The target is a GIY-YIG domain-containing protein from the Parcubacteria group.

Target sequence: MFFYIYLLRSLRDERFYIGFTTDIGARLEKHNLGKVYWTKRSLPWKLVYYEAYISKMDALTREKQLKRFAKGFAQLRRRLPGTLKLQR

Starting binder sequence: QALAAVLVLLFEALRDGRSPRRRLFRRLSPSSRRAIRRFLRRSRVSLRTVLRRLRRAARQGAPLAFHATPDGFQPSFIDADGNLVPLFRR

Co-folded model of the target and the binder:
Amino acid sequence: MFFYIYLLRSLRDERFYIGFTTDIGARLEKHNLGKVYWTKRSLPWKLVYYEAYISKMDALTREKQLKRFAKGFAQLRRRLPGTLKLQR
Amino acid sequence: QALAAVLVLLFEALRDGRSPRRRLFRRLSPSSRRAIRRFLRRSRVSLRTVLRRLRRAARQGAPLAFHATPDGFQPSFIDADGNLVPLFRR
């Protein structure tokens, strides 16, 4: 079983969303069906990055780091230049 | 994509250290085997090299990462300095 941290980019307003899931495809579909409270106002969303972990704890720790530390998220954004640039 | 699933499965097995790579590869579906072989040919990298790099990343506790490009998701790992290092070049 794998645990995923994922990053979505809104195609409507270019907002970012960081999430955790065991099934990226199902979770992205749920977002884009408008069934997730925090993301439904910025539909549609595109998956732009994800990380795969064997340990749930490692994945949750990473999610927390990306959400709480501007350095962690900023560092990630700088490492995805092609995808992020194409979406502006 | 089948390649991403294959790479994650191989990474998990190598981190656990339980299965010989020969046995893992034979357990893959025919479509998964085709995906990894196509990737190896396109990237000019041997399976041995892929497994060595995955094992190194697993030993360092690094996650396997994927980022979107015009050609699809590129597999990478995050090194000790926080850099996103492509698993393969070319």

All structures and binding outcomes described here were computed, not measured.

## Step 1: E12K

The change E12K left computed binding about the same. In the binder's first helix, E12 had rested against target F2 and I54, while lysine kept only I54. Binder P70 also lost target L86. Tolerance of a reversed charge suggested that the acid was not essential, and the starting design remained the reference.

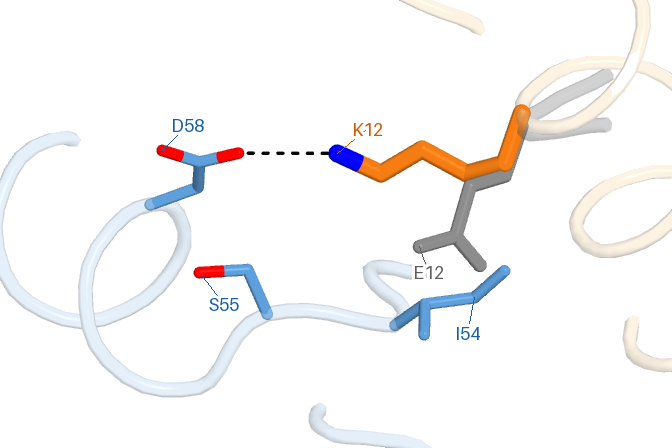
E12K near target I54, S55 and D58, with the old binder overlaid on the new pose, the old side chain gray, the new one orange and target residues blue. Only one of the repeated predictions is pictured each time, with dashes for its possible hydrogen bonds; the discussion ignores those that don't recur across predictions.

## Step 2: E12W, A68S, F73Y and L84V

Together, E12W, A68S, F73Y and L84V ranked lower and were not kept. In the reference, E12 met target F2 and I54, A68 paired with the backbone of target V48, F73 lay against target L47 and Y50, and L84 touched target R79. The variant could not be placed reliably. New hydroxyls beside nonpolar residues may have been costly, but no single change could be blamed.

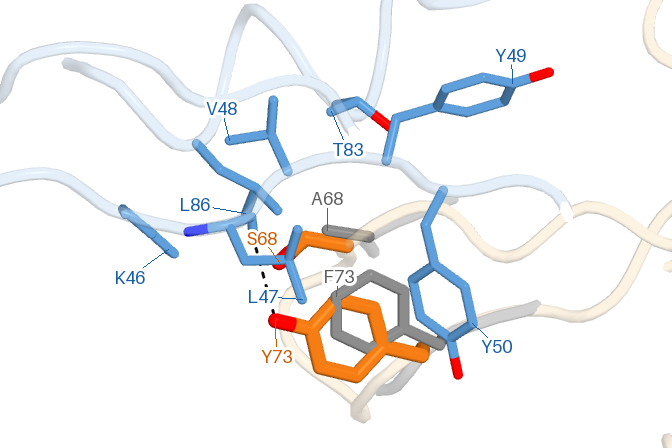
A68S and F73Y beside the target strand from K46 to Y50, with T83 and L86.

## Step 3: V8L

With V8L, computed binding went up. Valine in the first helix had touched target F2 and A52, whereas the longer leucine reached the rings of F2 and Y4. Nearby, binder F11 gained contact with target F2 and I54, and binder E12 left I54 and hydrogen-bonded to the backbone of target M1. The larger nonpolar side chain probably seated the helix better on this aromatic patch. This design became the reference.

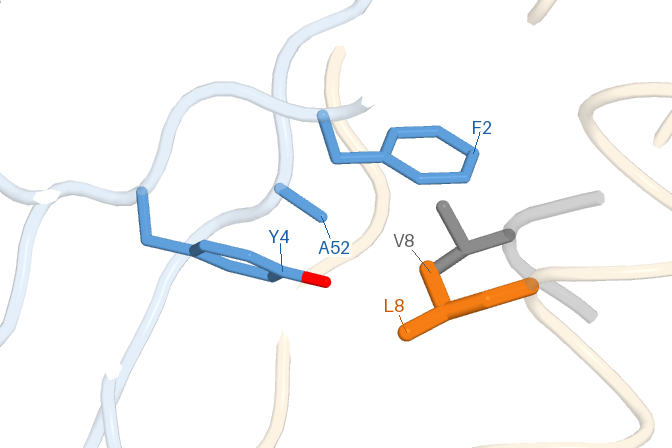
V8L among target F2, Y4 and A52.

## Step 4: R15P and F73L

Predicted binding was weaker with R15P and F73L. Binder R15 had leaned on target I54, but proline made no lasting contact. In the second strand, L73 kept target Y50 and lost L47, while binder L84 gained target Y49. Proline lacks the backbone NH that a helix uses for hydrogen bonding, and leucine covers less surface than phenylalanine, so either could have contributed. Both were dropped.

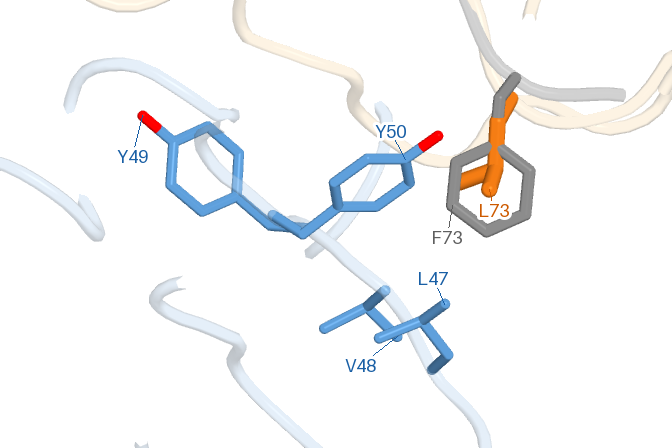
F73L beside target L47, V48, Y49 and Y50.

## Step 5: A68L and N83R

The design with A68L and N83R was expected to be a stronger binder and became the reference. In the first strand, L68 preserved alanine's backbone pairing and packing with target V48, added contact with K46 and L86, and made a backbone hydrogen bond to target T83. Binder F73 gained target V48 and binder L84 gained Y49, although L8 lost target Y4.

In the third strand, N83 had only grazed target R79. Arginine lay against it, bringing like charges close. The extra leucine packing therefore seemed the likelier benefit, though neither change was tested alone.

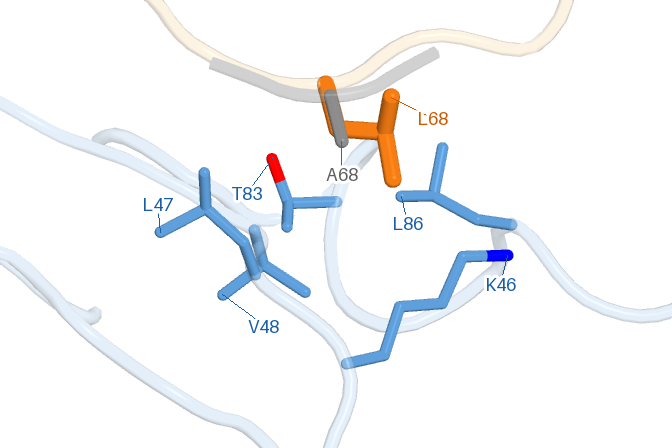
A68L with target K46, L47, V48, T83 and L86.

## Step 6: P70V and F73Y

Computed binding fell sharply with P70V and F73Y, and the reference stood. Binder P70 had contacted target L86 from a loop, and F73 had covered target L47, V48 and Y50. No dependable bound arrangement emerged for the variant. Removing proline may have loosened the turn between strands, or the tyrosine hydroxyl may have lacked a partner.

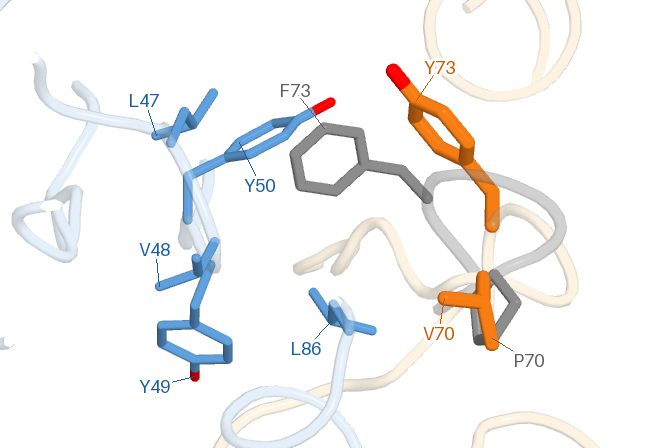
F73Y and P70V overlaid on the earlier design's pose, near target L47, V48, Y50 and L86.

## Step 7: F11W, A65E, F66M and L84Y

The combination of F11W, A65E, F66M and L84Y ranked far lower and was discarded. Binder F11 had met target F2 and I54, A65 and F66 had lain along target Y49 and Y50, and L84 had touched target Y49, R79 and L80. The variant's placement was uncertain. Crowding by larger rings, a partly buried charge and loss of the F66 ring were all possible causes.

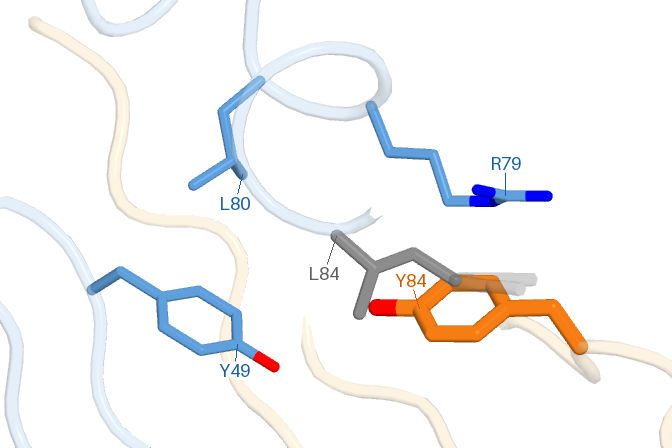
L84Y overlaid on the earlier design's pose, beside target Y49, R79 and L80.

## Step 8: L68Y, T69I, F73L and L84V

As a group, L68Y, T69I, F73L and L84V were predicted to be very harmful, and none was retained. Binder L68 and F73 had covered much of the target strand from K46 to Y50, T69 had skimmed target L86, and L84 had bridged target Y49, R79 and L80. With no trustworthy model of the new complex, a poorer fit of the reshaped side chains was only a guess.

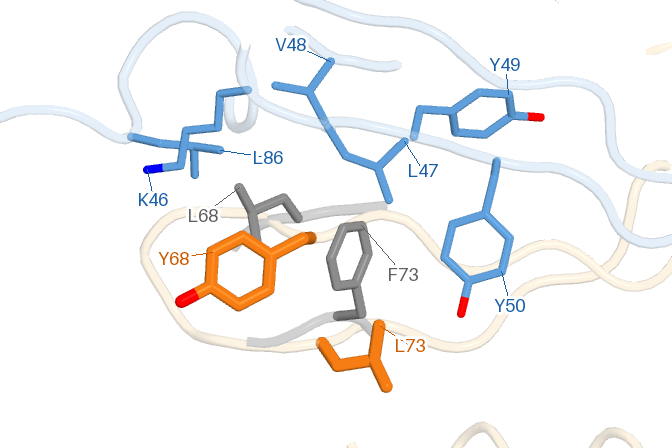
L68Y and F73L overlaid on the earlier design's pose, along target K46 to Y50 and L86.

## Step 9: Q1M

On its own, Q1M ranked lower and was set aside. Neither residue at the binder's N terminus held a contact with the target. Elsewhere, binder H67 gained target P81, L68 lost its hydrogen bond to target T83, and both L68 and P70 lost target L86. Nothing at the changed position explained those shifts.

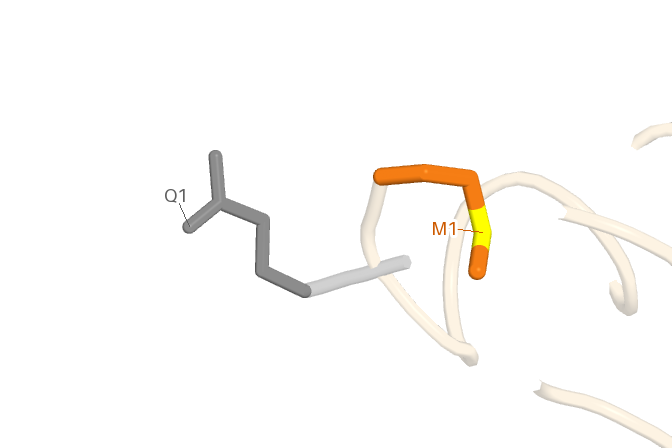
Q1M with the old binder overlaid on the new pose and no target residue close enough to draw.

## Step 10: A4E and H67Q

Predicted binding was stronger with A4E and H67Q, and both were carried forward. In the first strand, H67 had simply rested on target L80. Glutamine kept that contact and hydrogen-bonded to target T83 and the backbone of R79, although binder L84 lost target Y49 and L80. Position 4 in the first helix only brushed target Y50, before and after. The flexible amide, able to donate and accept hydrogen bonds, offered the more plausible explanation, but its effect was not isolated.

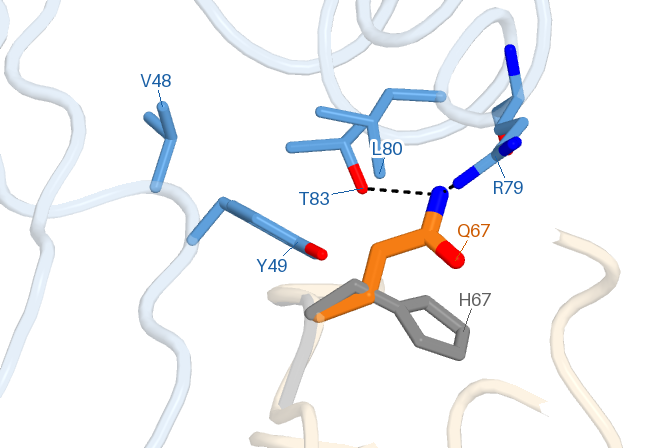
H67Q among target V48, Y49, R79, L80 and T83.

## Step 11: I78V

Computed binding went down with I78V. In the second strand, isoleucine had lain against target E51, which valine, one carbon smaller, scarcely reached. The extra carbon may have helped fill the interface or support the binder's own fold. The reference kept I78.

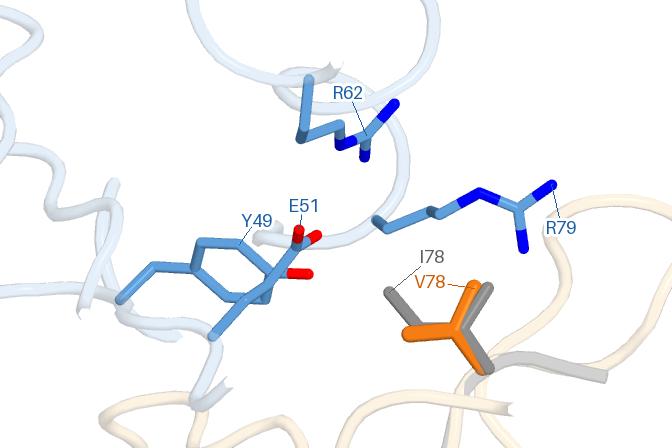
I78V near target Y49, E51, R62 and R79.

## Step 12: Q1M and I78V

Pairing Q1M with I78V was expected to give a weaker binder. The binder's first residue still had no stable partner, and V78 replaced firm contact with target E51 by glancing contact with Y49 and E51. Binder L84 regained target Y49, while R83 moved against the like-charged target R79. The result agreed with those for the separate changes, and the reference was unchanged.

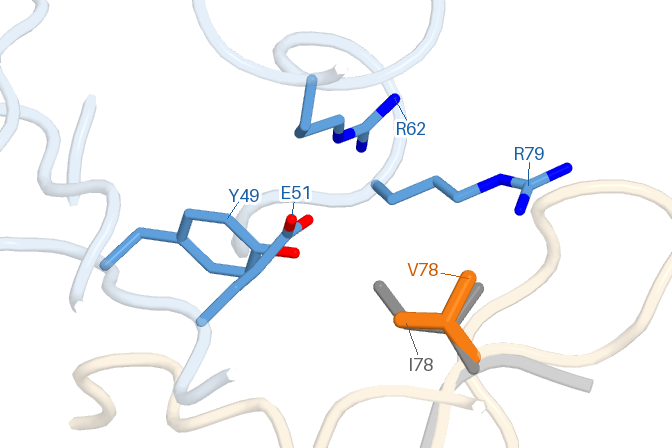
I78V in the paired variant, with target Y49, E51, R62 and R79.

## Step 13: E4K, Q67M, L68K and P70A

Predicted binding was far weaker after E4K, Q67M, L68K and P70A, so they were dropped. Binder E4 had been marginal to the interface, but Q67 had hydrogen-bonded to target R79 and T83, L68 had met target K46 and V48, and P70 had touched target L86. The variant had no well-defined position on the target. Methionine could not reproduce the amide's bonds, and lysine at 68 might have been repelled by K46, but their shares of the loss were unknown.

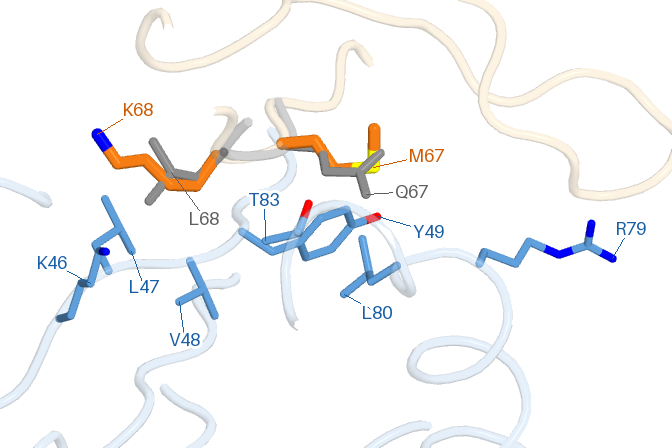
L68K and Q67M near target K46, V48, R79, L80 and T83.

## Step 14: E4D and G82K

The variant with E4D and G82K ranked lower and was not adopted. Aspartate formed a hydrogen bond to target Y50, which E4 had hardly reached, and K82 in the third strand kept glycine's backbone bond to target R79. These contacts did not explain the decline. Aspartate's poorer fit to helices or the loss of glycine's backbone freedom might have mattered.

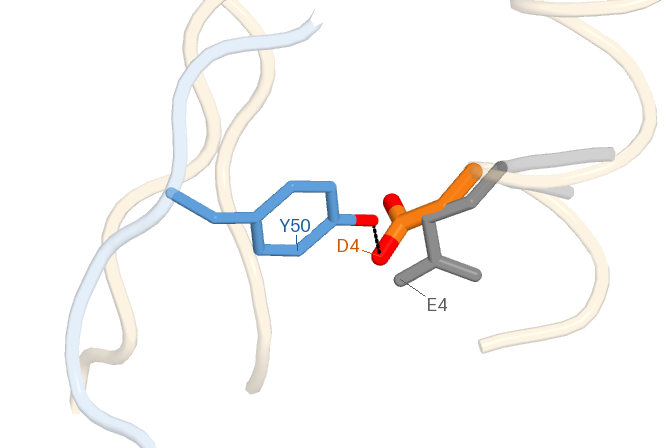
E4D beside target Y50.

## Step 15: Q1M, F11Y, E12A and L84T

With Q1M, F11Y, E12A and L84T, computed binding rose, and the variant became the reference. In the first helix, Y11 kept phenylalanine's contacts with target F2 and I54, while A12 gave up glutamate's contacts with target M1 and F2. In the third strand, T84 hydrogen-bonded to target R79, where leucine had only leaned against it. Binder M1 remained unengaged. A polar partner may have suited the arginine better, but the gain belonged to the group.

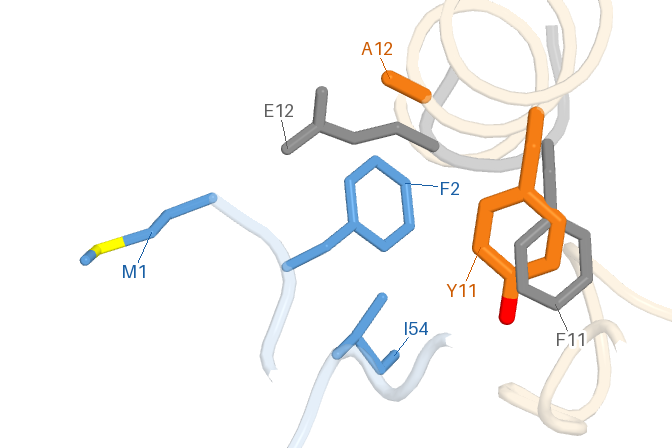
F11Y and E12A beside target M1, F2 and I54.

## Step 16: I78V

In this background, I78V was predicted to be harmful and was not kept. Valine retained the contact with target E51 this time, so loss of that contact could not be the general explanation. Binder A65 gained target E51, G82 made a backbone bond to target R62, and R83 approached the positive charge of target R79. The repeated preference for isoleucine may have reflected packing within the binder, though the contacts left the cause open.

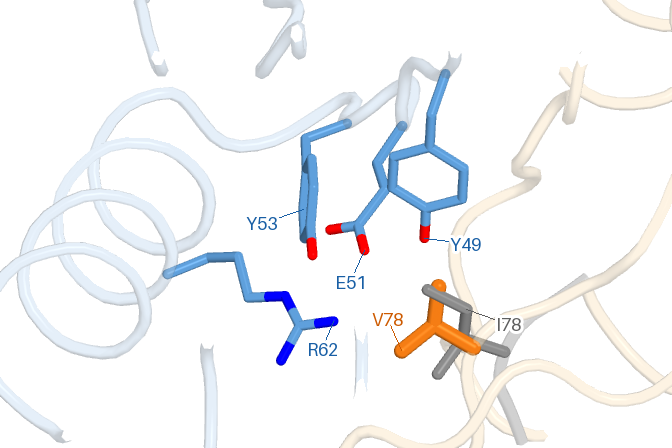
I78V with target Y49, E51, Y53 and R62.

## The final design and what the predictions favored

The best design came from step 15 and carried Q1M, A4E, V8L, F11Y, E12A, H67Q, A68L, N83R and L84T. It ranked far higher than the start, and its interface was predicted with confidence.

Final binder sequence: MALEAVLLLLYAALRDGRSPRRRLFRRLSPSSRRAIRRFLRRSRVSLRTVLRRLRRAARQGAPLAFQLTPDGFQPSFIDADGRTVPLFRR

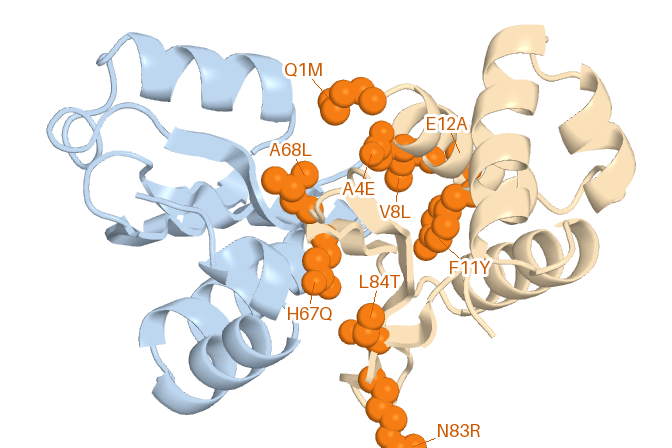
The whole final complex, with the target pale blue, the binder pale orange and side chains that differ from the start as orange spheres.

The predictions favored a binder strand paired with the target's strand, joining the backbones of binder L64, F66 and L68 to target A52, Y50 and V48. Nonpolar side chains surrounded that pairing: leucine at 68 against target K46 and V48, phenylalanine at 66 and 73 against Y50, and isoleucine at 78 beside E51. The first helix covered target F2, Y4 and I54, using leucine at 8, an aromatic ring at 11 and arginine at 15, while position 12 needed no acid. Near target R79, the favored design offered neutral hydrogen-bonding groups, Q67 and T84. Of these preferences, only leucine at 8 and isoleucine at 78 were shown by single changes to outrank an alternative, in both cases valine.

The predictions most consistently disfavored shortening I78. Every variant replacing F73 with leucine or tyrosine, or removing P70, also ranked lower, as did those with proline at 15, glutamate at 65, or lysine or tyrosine at 68. Those changes always came with others, so they were reasons for caution rather than individually established faults.